# Designing a minibinder against a YokE-like PH domain

The surface this binder covers is made largely of loops. One loop presents a leucine and a methionine side by side, another offers a run of small and branched hydrophobic residues, and positively charged side chains flank them. The target is a YokE-like PH domain-containing protein from Enterococcaceae, and the binder has 64 residues and three helices.

Target sequence: MNEAFKLENIVAYAESNQLVLVDNGNILYGQIDAKFWKYALFSGFAAFDIKHLLLVVNSDRLTMVGVTITGAFSDSIVHIPTDVVQSFQFKKGLMQSTISFVANSEKYIIKIPNVIAVARWQKGNIKYLLDQQFFCLM

Starting binder: NLYEYLSEIFMSSDFYERADIIAQNLKPIYVEVVGGPDAAARFERMADEAFDEFIDKVAEKYFP

Folding the sequences together gives this model.
């Protein structure tokens, strides 16, 4: 259980799926409300009921990897080239932060818990990505 | 079972959003009562540290 939150498993998954990790610091856990995910279906995304995800941030793309309620990698992976990403914002909250952006006329809102029990790397990775200005997306 | 119940609270519920709303509502009250030029920043540090410690304890006990 919680396999997708273990860094060694994320590394292995990234190797099998051509994801680029930067010292494992470019990975965030996030949540998309299922009621908002239906807008992604109108843009051609085929993901169903993705409420939990890993966000992998690179200078040339954003990748969303689906995660099941039991913490396993799902069959869903979505790549978004950064050249179609507009209005990228990270809004820091006290307990929960939010990432928002527009890509191909679709708005994405990802809830980012500041700390989470199964992924203790989350807080440090938020700081790392902020220090990098999300690789110039901000 | 207990693991499933706690997972529903900490993983698939609106727990973090509700916690954030409560903290955001408490911040102006703290600032008014405590006062001073640094009260807001102090509240933010206190809230961050307390939540981090709480989640660390949850992780140690229920999600080793």
């Amino acid at each position: 259980m919680n396999e997708a939150f273990k860094l060694e498993n994320i590394v292995a998954y990234a190797e099998s799926n051509q994801l680029v990790l930067v010292d494992n610091g470019n990975i965030l856990y996030g949540q998309i409300d299922a009621k908002f995910w239906k807008y992604a279906l109108f843009s051609g995304f085929a993901a169903f009921d993705i409420k939990h995800l890993l966000l992998v941030v690179n200078s040339d793309r954003l990748t969303m990897v689906g995660v099941t309620i039991t913490g396993a990698f799902s069959d869903s992976i979505v790549h978004i080239p950064t050249d179609v990403v507009q209005s990228f914002q990270f809004k820091k909250g006290l307990m929960q932060s939010t990432i928002s952006f527009v890509a191909n006329s679709e708005k994405y809102i990802i809830k980012i818990p500041n700390v989470i029990a199964v992924a203790r790397w989350q807080k440090g990775n938020i700081k790392y990505l902020l220090d990098q200005q999300f690789f110039c997306l901000m | 079972n207990l693991y499933e119940y706690l997972s529903e609270i900490f993983m698939s519920s609106d727990f973090y959003e509700r916690a954030d709303i409560i903290a955001q509502n408490l911040k102006p009250i703290y600032v008014e009562v405590v006062g001073g030029p640094d009260a807001a920043a102090r509240f933010e540090r206190m809230a961050d540290e307390a939540f981090d410690e709480f989640i660390d304890k949850v992780a140690e006990k229920y999600f080793p």

The binder's helix 1 lies near the target's N-terminus, helix 2 meets the target's Leu94–Gln96 segment, and helix 3 runs along its Val115–Lys123 stretch. Each variant is built from, and compared with, the best design so far, called the template. All structures and effects on binding here are computational estimates, not measurements.

## 1. A23L and E44D

Once A23L and E44D are made, the binder is predicted to grip the target more loosely than the template does. The binder's Leu23 touches target Leu94 and Met95, as alanine did, and its Asp44 still reaches Leu94. Leucine thus adds bulk without finding new partners. Crowding is possible, but this pair does not separate the two substitutions.

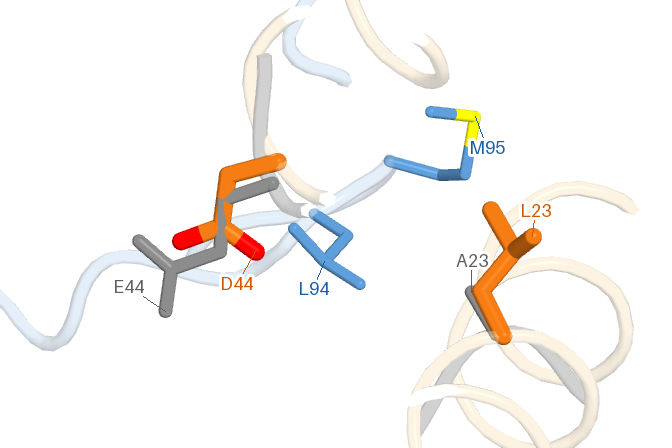
A23L and E44D beside target Leu94 and Met95, with old side chains gray, new ones orange and target residues blue. These views use one predicted model apiece and draw its polar contacts as dashes; a bond that most other predictions lack is treated as absent in the text.

## 2. Y16L and D20Y

In a word, the prediction for Y16L with D20Y is "worse". In helix 2, Leu16 keeps target Pro113 but gives up Gln96. The template's Asp20 hydrogen-bonds to the target backbone at Leu94, Met95 and Gln96, whereas Tyr20 merely rests against Leu94. A carboxylate can accept bonds from several backbone NH groups at once, so losing it is a plausible cost.

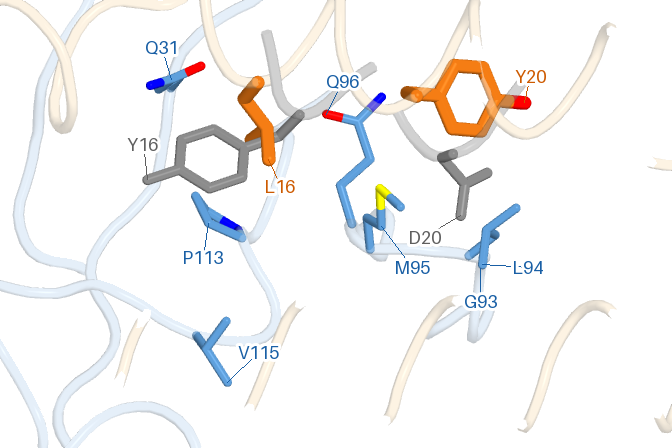
Y16L and D20Y, with target residues including Leu94, Met95, Gln96 and Pro113.

## 3. F43V and I55R

When F43V and I55R are introduced in helix 3, the predicted complex is much weaker, with no reliable placement of the binder. In the template, Phe43 only grazes target Leu94, while Ile55 sits against Val115, Ile116 and Ala117. A charged arginine probably suits that nonpolar patch poorly, although shrinking Phe43 could also disturb the binder's fold.

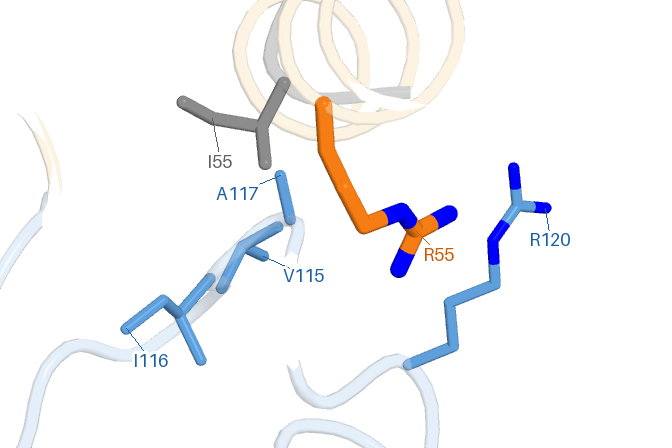
I55R, with target Val115, Ile116, Ala117 and Arg120.

## 4. E17D and D20E

The predicted affinity of the E17D and D20E variant increases. The binder's shorter Asp17 keeps the salt bridge to target Lys111, now also nestles against it, and hydrogen-bonds to Gln96. The longer Glu20 retains the bonds to the Leu94–Gln96 backbone, while its packing shifts from Met95 and Gln96 to Gly93 and Leu94. With both charges preserved, the gain may come from better-matched side-chain lengths. Both substitutions enter the template.

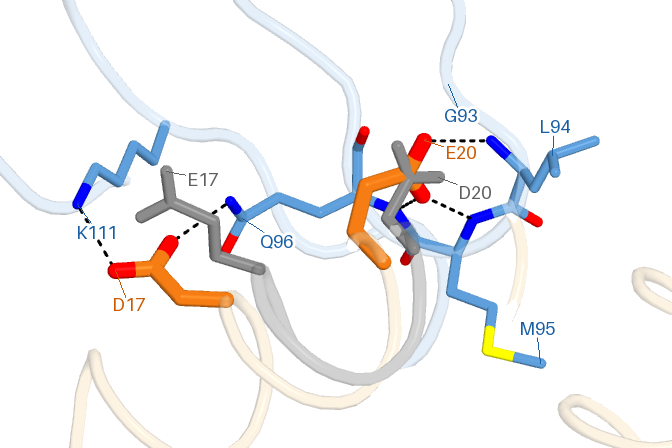
E17D and D20E beside target Gly93 to Gln96 and Lys111.

## 5. A19S and F51P

Checked in silico, A19S with F51P looks like a major downgrade. The binder's Ser19 still touches target Met95, but replacing Phe51 takes an aromatic ring away from that methionine, and Pro51 touches Val115 instead. Proline also lacks the backbone NH needed in the middle of a helix. It may distort helix 3, though the serine could share the blame.

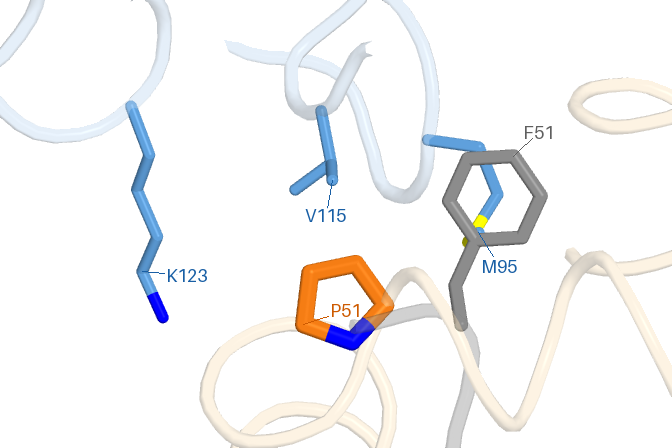
F51P, with target Met95, Val115 and Lys123.

## 6. Q24L and D52I

With Q24L and D52I in place, the binder is expected to hold the target far more loosely. Its Leu24 meets target Leu94, as glutamine did. Ile52 still touches Lys123, but loses aspartate's salt bridge to it and the contact with Val115. The bridge from binder Asp48 to Lys123 disappears too. Leaving this lysine without its acidic partners is the likeliest explanation.

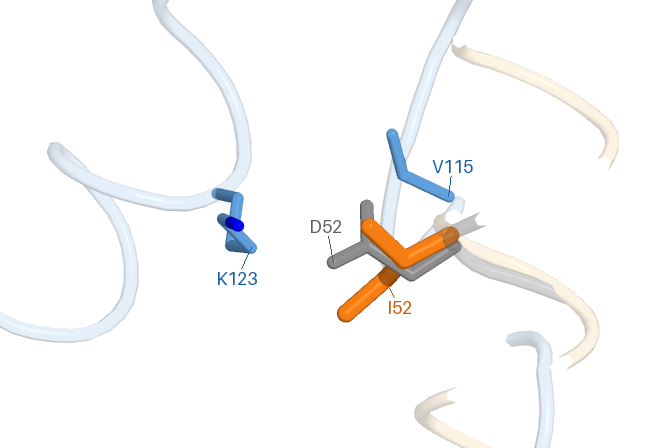
D52I beside target Val115 and Lys123.

## 7. Y16F

The one-word forecast for Y16F is "better". Removing the hydroxyl leaves the binder's ring against target Pro113, while its Gln96 contact and hydrogen bond to the Val115 backbone go. Elsewhere, binder Tyr3 gains contacts with target Asn2 and Thr70. Perhaps the hydrogen bond does not repay the cost of burying a polar group, or the binder settles differently without it. Phe16 is carried forward.

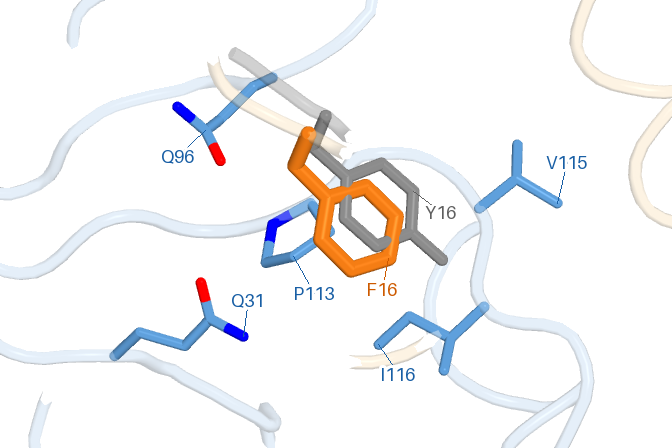
Y16F, with target residues including Gln96, Pro113 and Val115.

## 8. E8R and E20I

Introducing E8R and E20I gives a weaker modelled complex. In helix 1, Glu8 only brushes target Ile69, and Arg8 finds no lasting partner. The binder's Ile20 lies against Met95 and Gln96 but cannot reproduce glutamate's hydrogen bonds to the loop backbone. As in variant 2, nonpolar contact seems a poor exchange for those bonds.

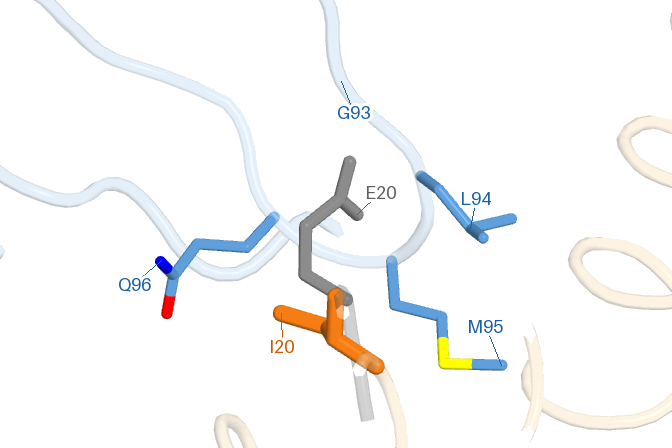
E20I beside target Gly93, Leu94, Met95 and Gln96.

## 9. F16Y and A59G

Computed affinity decreases with F16Y and A59G. The binder's Tyr16 regains target Gln96 and the bond to the Val115 backbone, while its Tyr3 loses Asn2. This largely reverses variant 7 and probably explains part of the decline. In helix 3, Gly59 lacks the methyl group that met target Ala117, and glycine tends to destabilize helices.

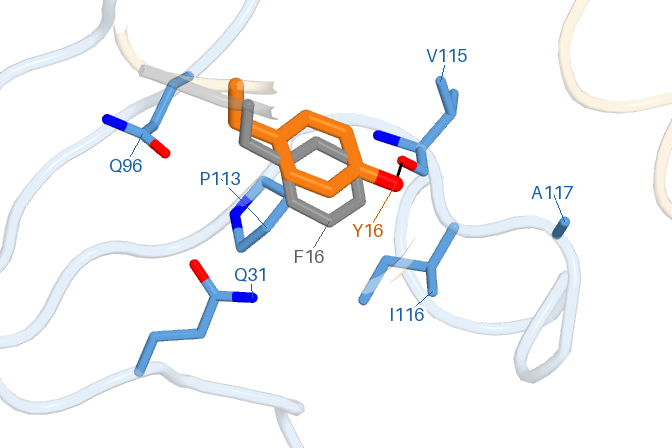
F16Y, with target residues including Gln96, Pro113 and Val115.

## 10. E8Q and F63H

In silico, E8Q with F63H comes out as a steep step down. Neither new side chain keeps a consistent hold on the target. Little is lost directly at binder position 8, but Phe63, near the binder's C-terminus, covers target Ala117 and Val118 in the template. The smaller, more polar histidine leaves that patch, which is probably the greater loss.

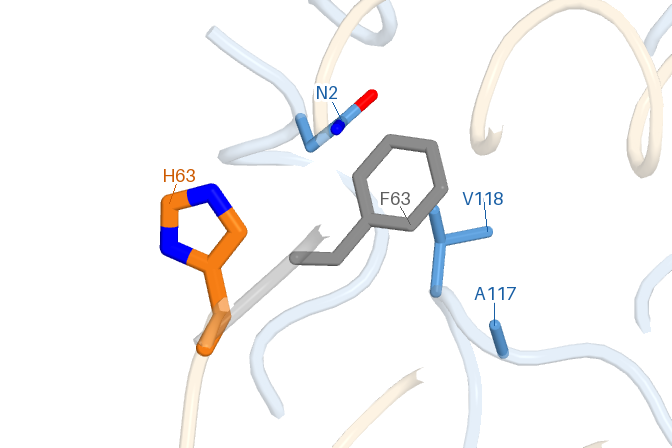
F63H, with target Asn2, Ala117 and Val118.

## 11. F51Y and D56A

Once F51Y and D56A are made, the binder is predicted to grip more tightly. Its Tyr51 keeps the ring against target Met95 and Val115, and its Phe16 picks up Gln31. Ala56 gives up a salt bridge to target Arg120, which binder Asp52 still engages. Alanine favors helices, which might help, but the contacts do not clearly explain the gain or assign it to either substitution. Both join the template.

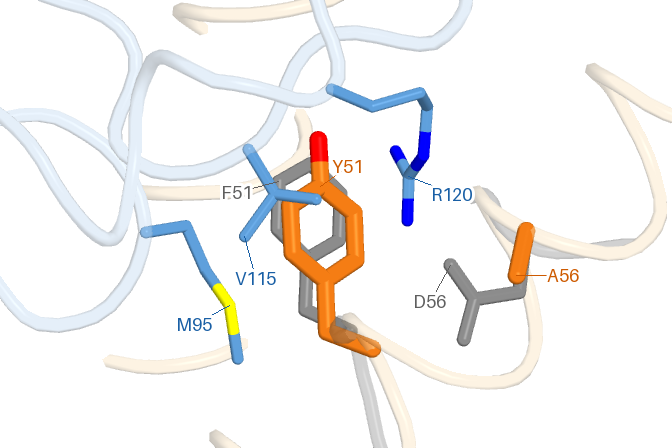
F51Y and D56A beside target Met95, Val115 and Arg120.

## 12. E44D

For E44D alone, the prediction in a word is "neutral", so the template keeps Glu44. Either acid at this helix 3 position touches target Leu94, and the extra length seems unimportant. This points to A23L as the likelier problem in variant 1, although the template has changed since then.

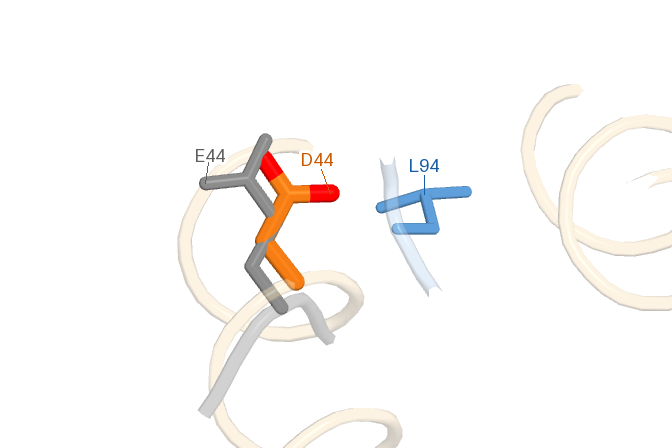
E44D beside target Leu94.

## 13. E4Y and Y51M

When E4Y and Y51M are introduced, the modelled complex is far weaker. The binder's Tyr4 touches target Thr70, as glutamate did, and its Met51 keeps Met95 and Val115. Binder Phe16 trades Gln31 for Gln96. These modest changes do not account for so large a drop. A flexible methionine may fill the space less well than a rigid ring, but Tyr4 could also be responsible.

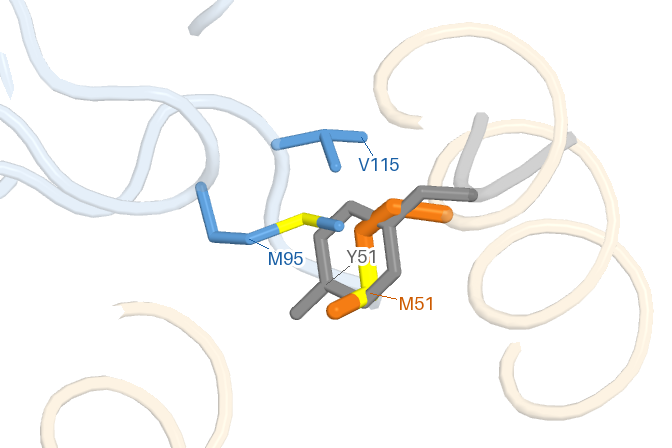
Y51M beside target Met95 and Val115.

## 14. E20N and E44Q

Predicted affinity falls sharply with E20N and E44Q, and the binder's position becomes uncertain. Both substitutions replace an acid with a neutral amide near target Leu94. Asparagine can form hydrogen bonds, but it is shorter than the binder's Glu20 and presumably a poorer partner for the loop backbone. The contribution of Gln44 is unresolved.

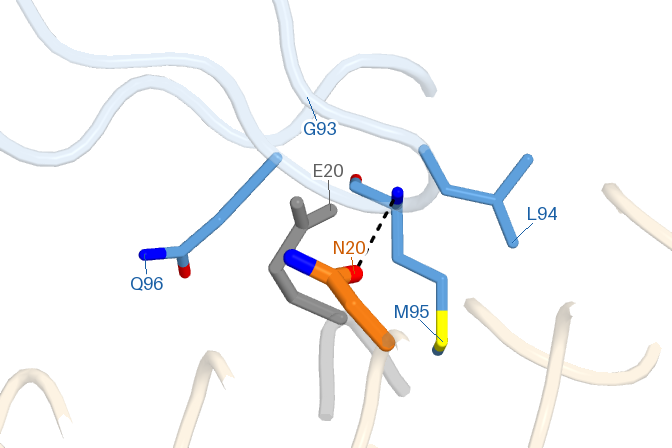
E20N, with target Gly93, Leu94, Met95 and Gln96.

## 15. E44R and A59V

Checked computationally, E44R with A59V looks like a severe downgrade, and no dependable binding arrangement emerges. The binder's Arg44 reverses a charge at a position that adjoins target Leu94. Val59 puts a branched side chain where alanine meets target Ala117. Charge or crowding could be responsible, but without a trustworthy structure both are guesses.

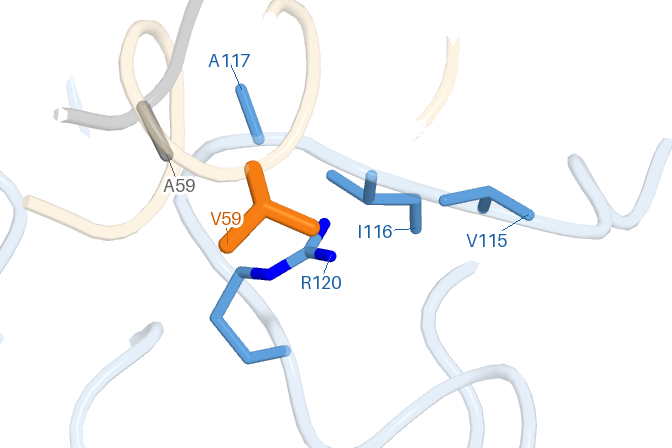
A59V, with the variant laid onto the earlier design's pose, beside target Val115, Ile116, Ala117 and Arg120.

## 16. E20M

With E20M alone, the binder is expected to grip far more loosely, and it no longer settles in a well-defined place. Methionine has roughly the reach of glutamate but no carboxylate to bond with the target's Leu94–Gln96 backbone. This single substitution shows that binder position 20 matters to the prediction, and it supports the reading of variants 2, 8 and 14.

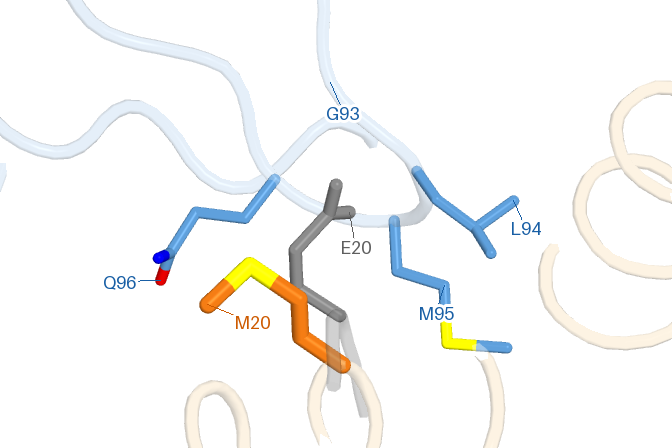
E20M, with target Gly93, Leu94, Met95 and Gln96.

## 17. A23L and D52L

Summed up briefly, the forecast for A23L with D52L is "much worse", and the binder cannot be placed with confidence. Its Leu23 again adds bulk beside target Leu94 and Met95. Leu52 removes the acid that bridges to target Arg120 and Lys123. Both changes echo earlier setbacks, in variants 1 and 6, so both may contribute.

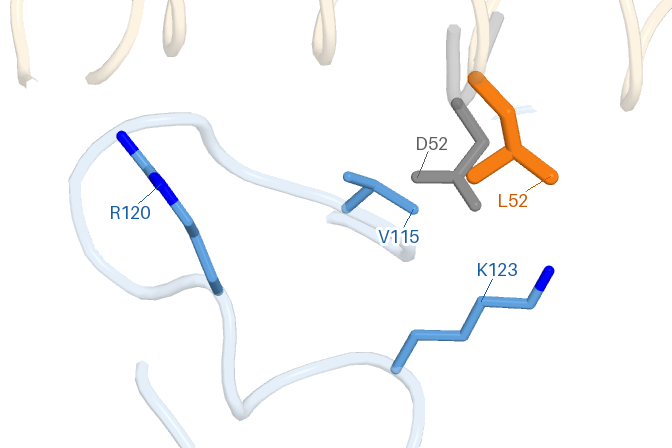
D52L, with target Val115, Arg120 and Lys123.

## 18. F43V and A56E

When F43V and A56E are introduced, the predicted complex is weaker. The binder's Val43 loses phenylalanine's faint contact with target Leu94. Glu56 restores an acid near Arg120 but only skims it, forming no salt bridge. These contacts explain little, and the cost may lie within the binder's fold. The milder decline than in variant 3, though on a different template, suggests that I55R did additional harm there.

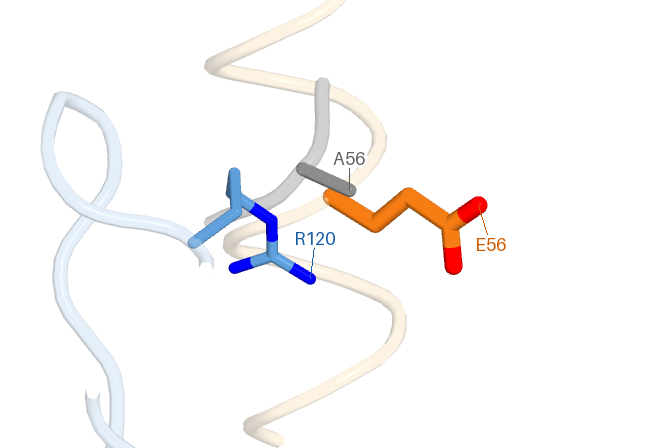
A56E beside target Arg120.

## The resulting design

The best design is variant 11, which carries Y16F, E17D, D20E, F51Y and D56A. It is predicted to bind far better than the starting design, with a confidently modelled interface.

Final sequence: NLYEYLSEIFMSSDFFDRAEIIAQNLKPIYVEVVGGPDAAARFERMADEAYDEFIAKVAEKYFP

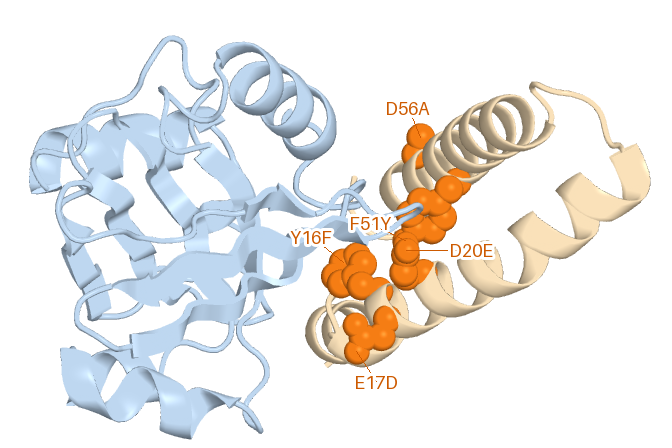
The whole final complex, with the target pale blue, the binder pale orange and side chains that differ from the start shown as orange spheres.

## What this target wants from a binder

The predictions favor acids at specific sites. The clearest is binder position 20, where glutamate bonds to the target's Leu94–Gln96 backbone; aspartate makes these bonds too, and every variant without an acid here fares worse. Binder Asp17 pairs with target Lys111, Asp48 with Lys123, and Asp52 with both Arg120 and Lys123. An acid appears dispensable at position 56, and either acid serves at 44.

Around these, the predictions favor well-fitted nonpolar surfaces. The binder's Phe16 is preferred to tyrosine against target Pro113. An aromatic ring at 51 covers Met95 and Val115, Ile55 covers Val115 to Ala117, and Phe63 covers Ala117 and Val118. Alanines at 19, 23 and 59 sit close to the target. In helix 1, Tyr3 meets the target's N-terminus and Met11 a hydrophobic cluster including Phe5, Tyr29 and Ile116, though neither is tested by substitution.

The predictions argue against removing the acid at 20 or 52, enlarging Ala23, shrinking Phe43, placing charged or polar groups at 55 or 63, and putting proline or glycine into helix 3. Apart from position 20, these cautions rest on paired substitutions and remain inferences.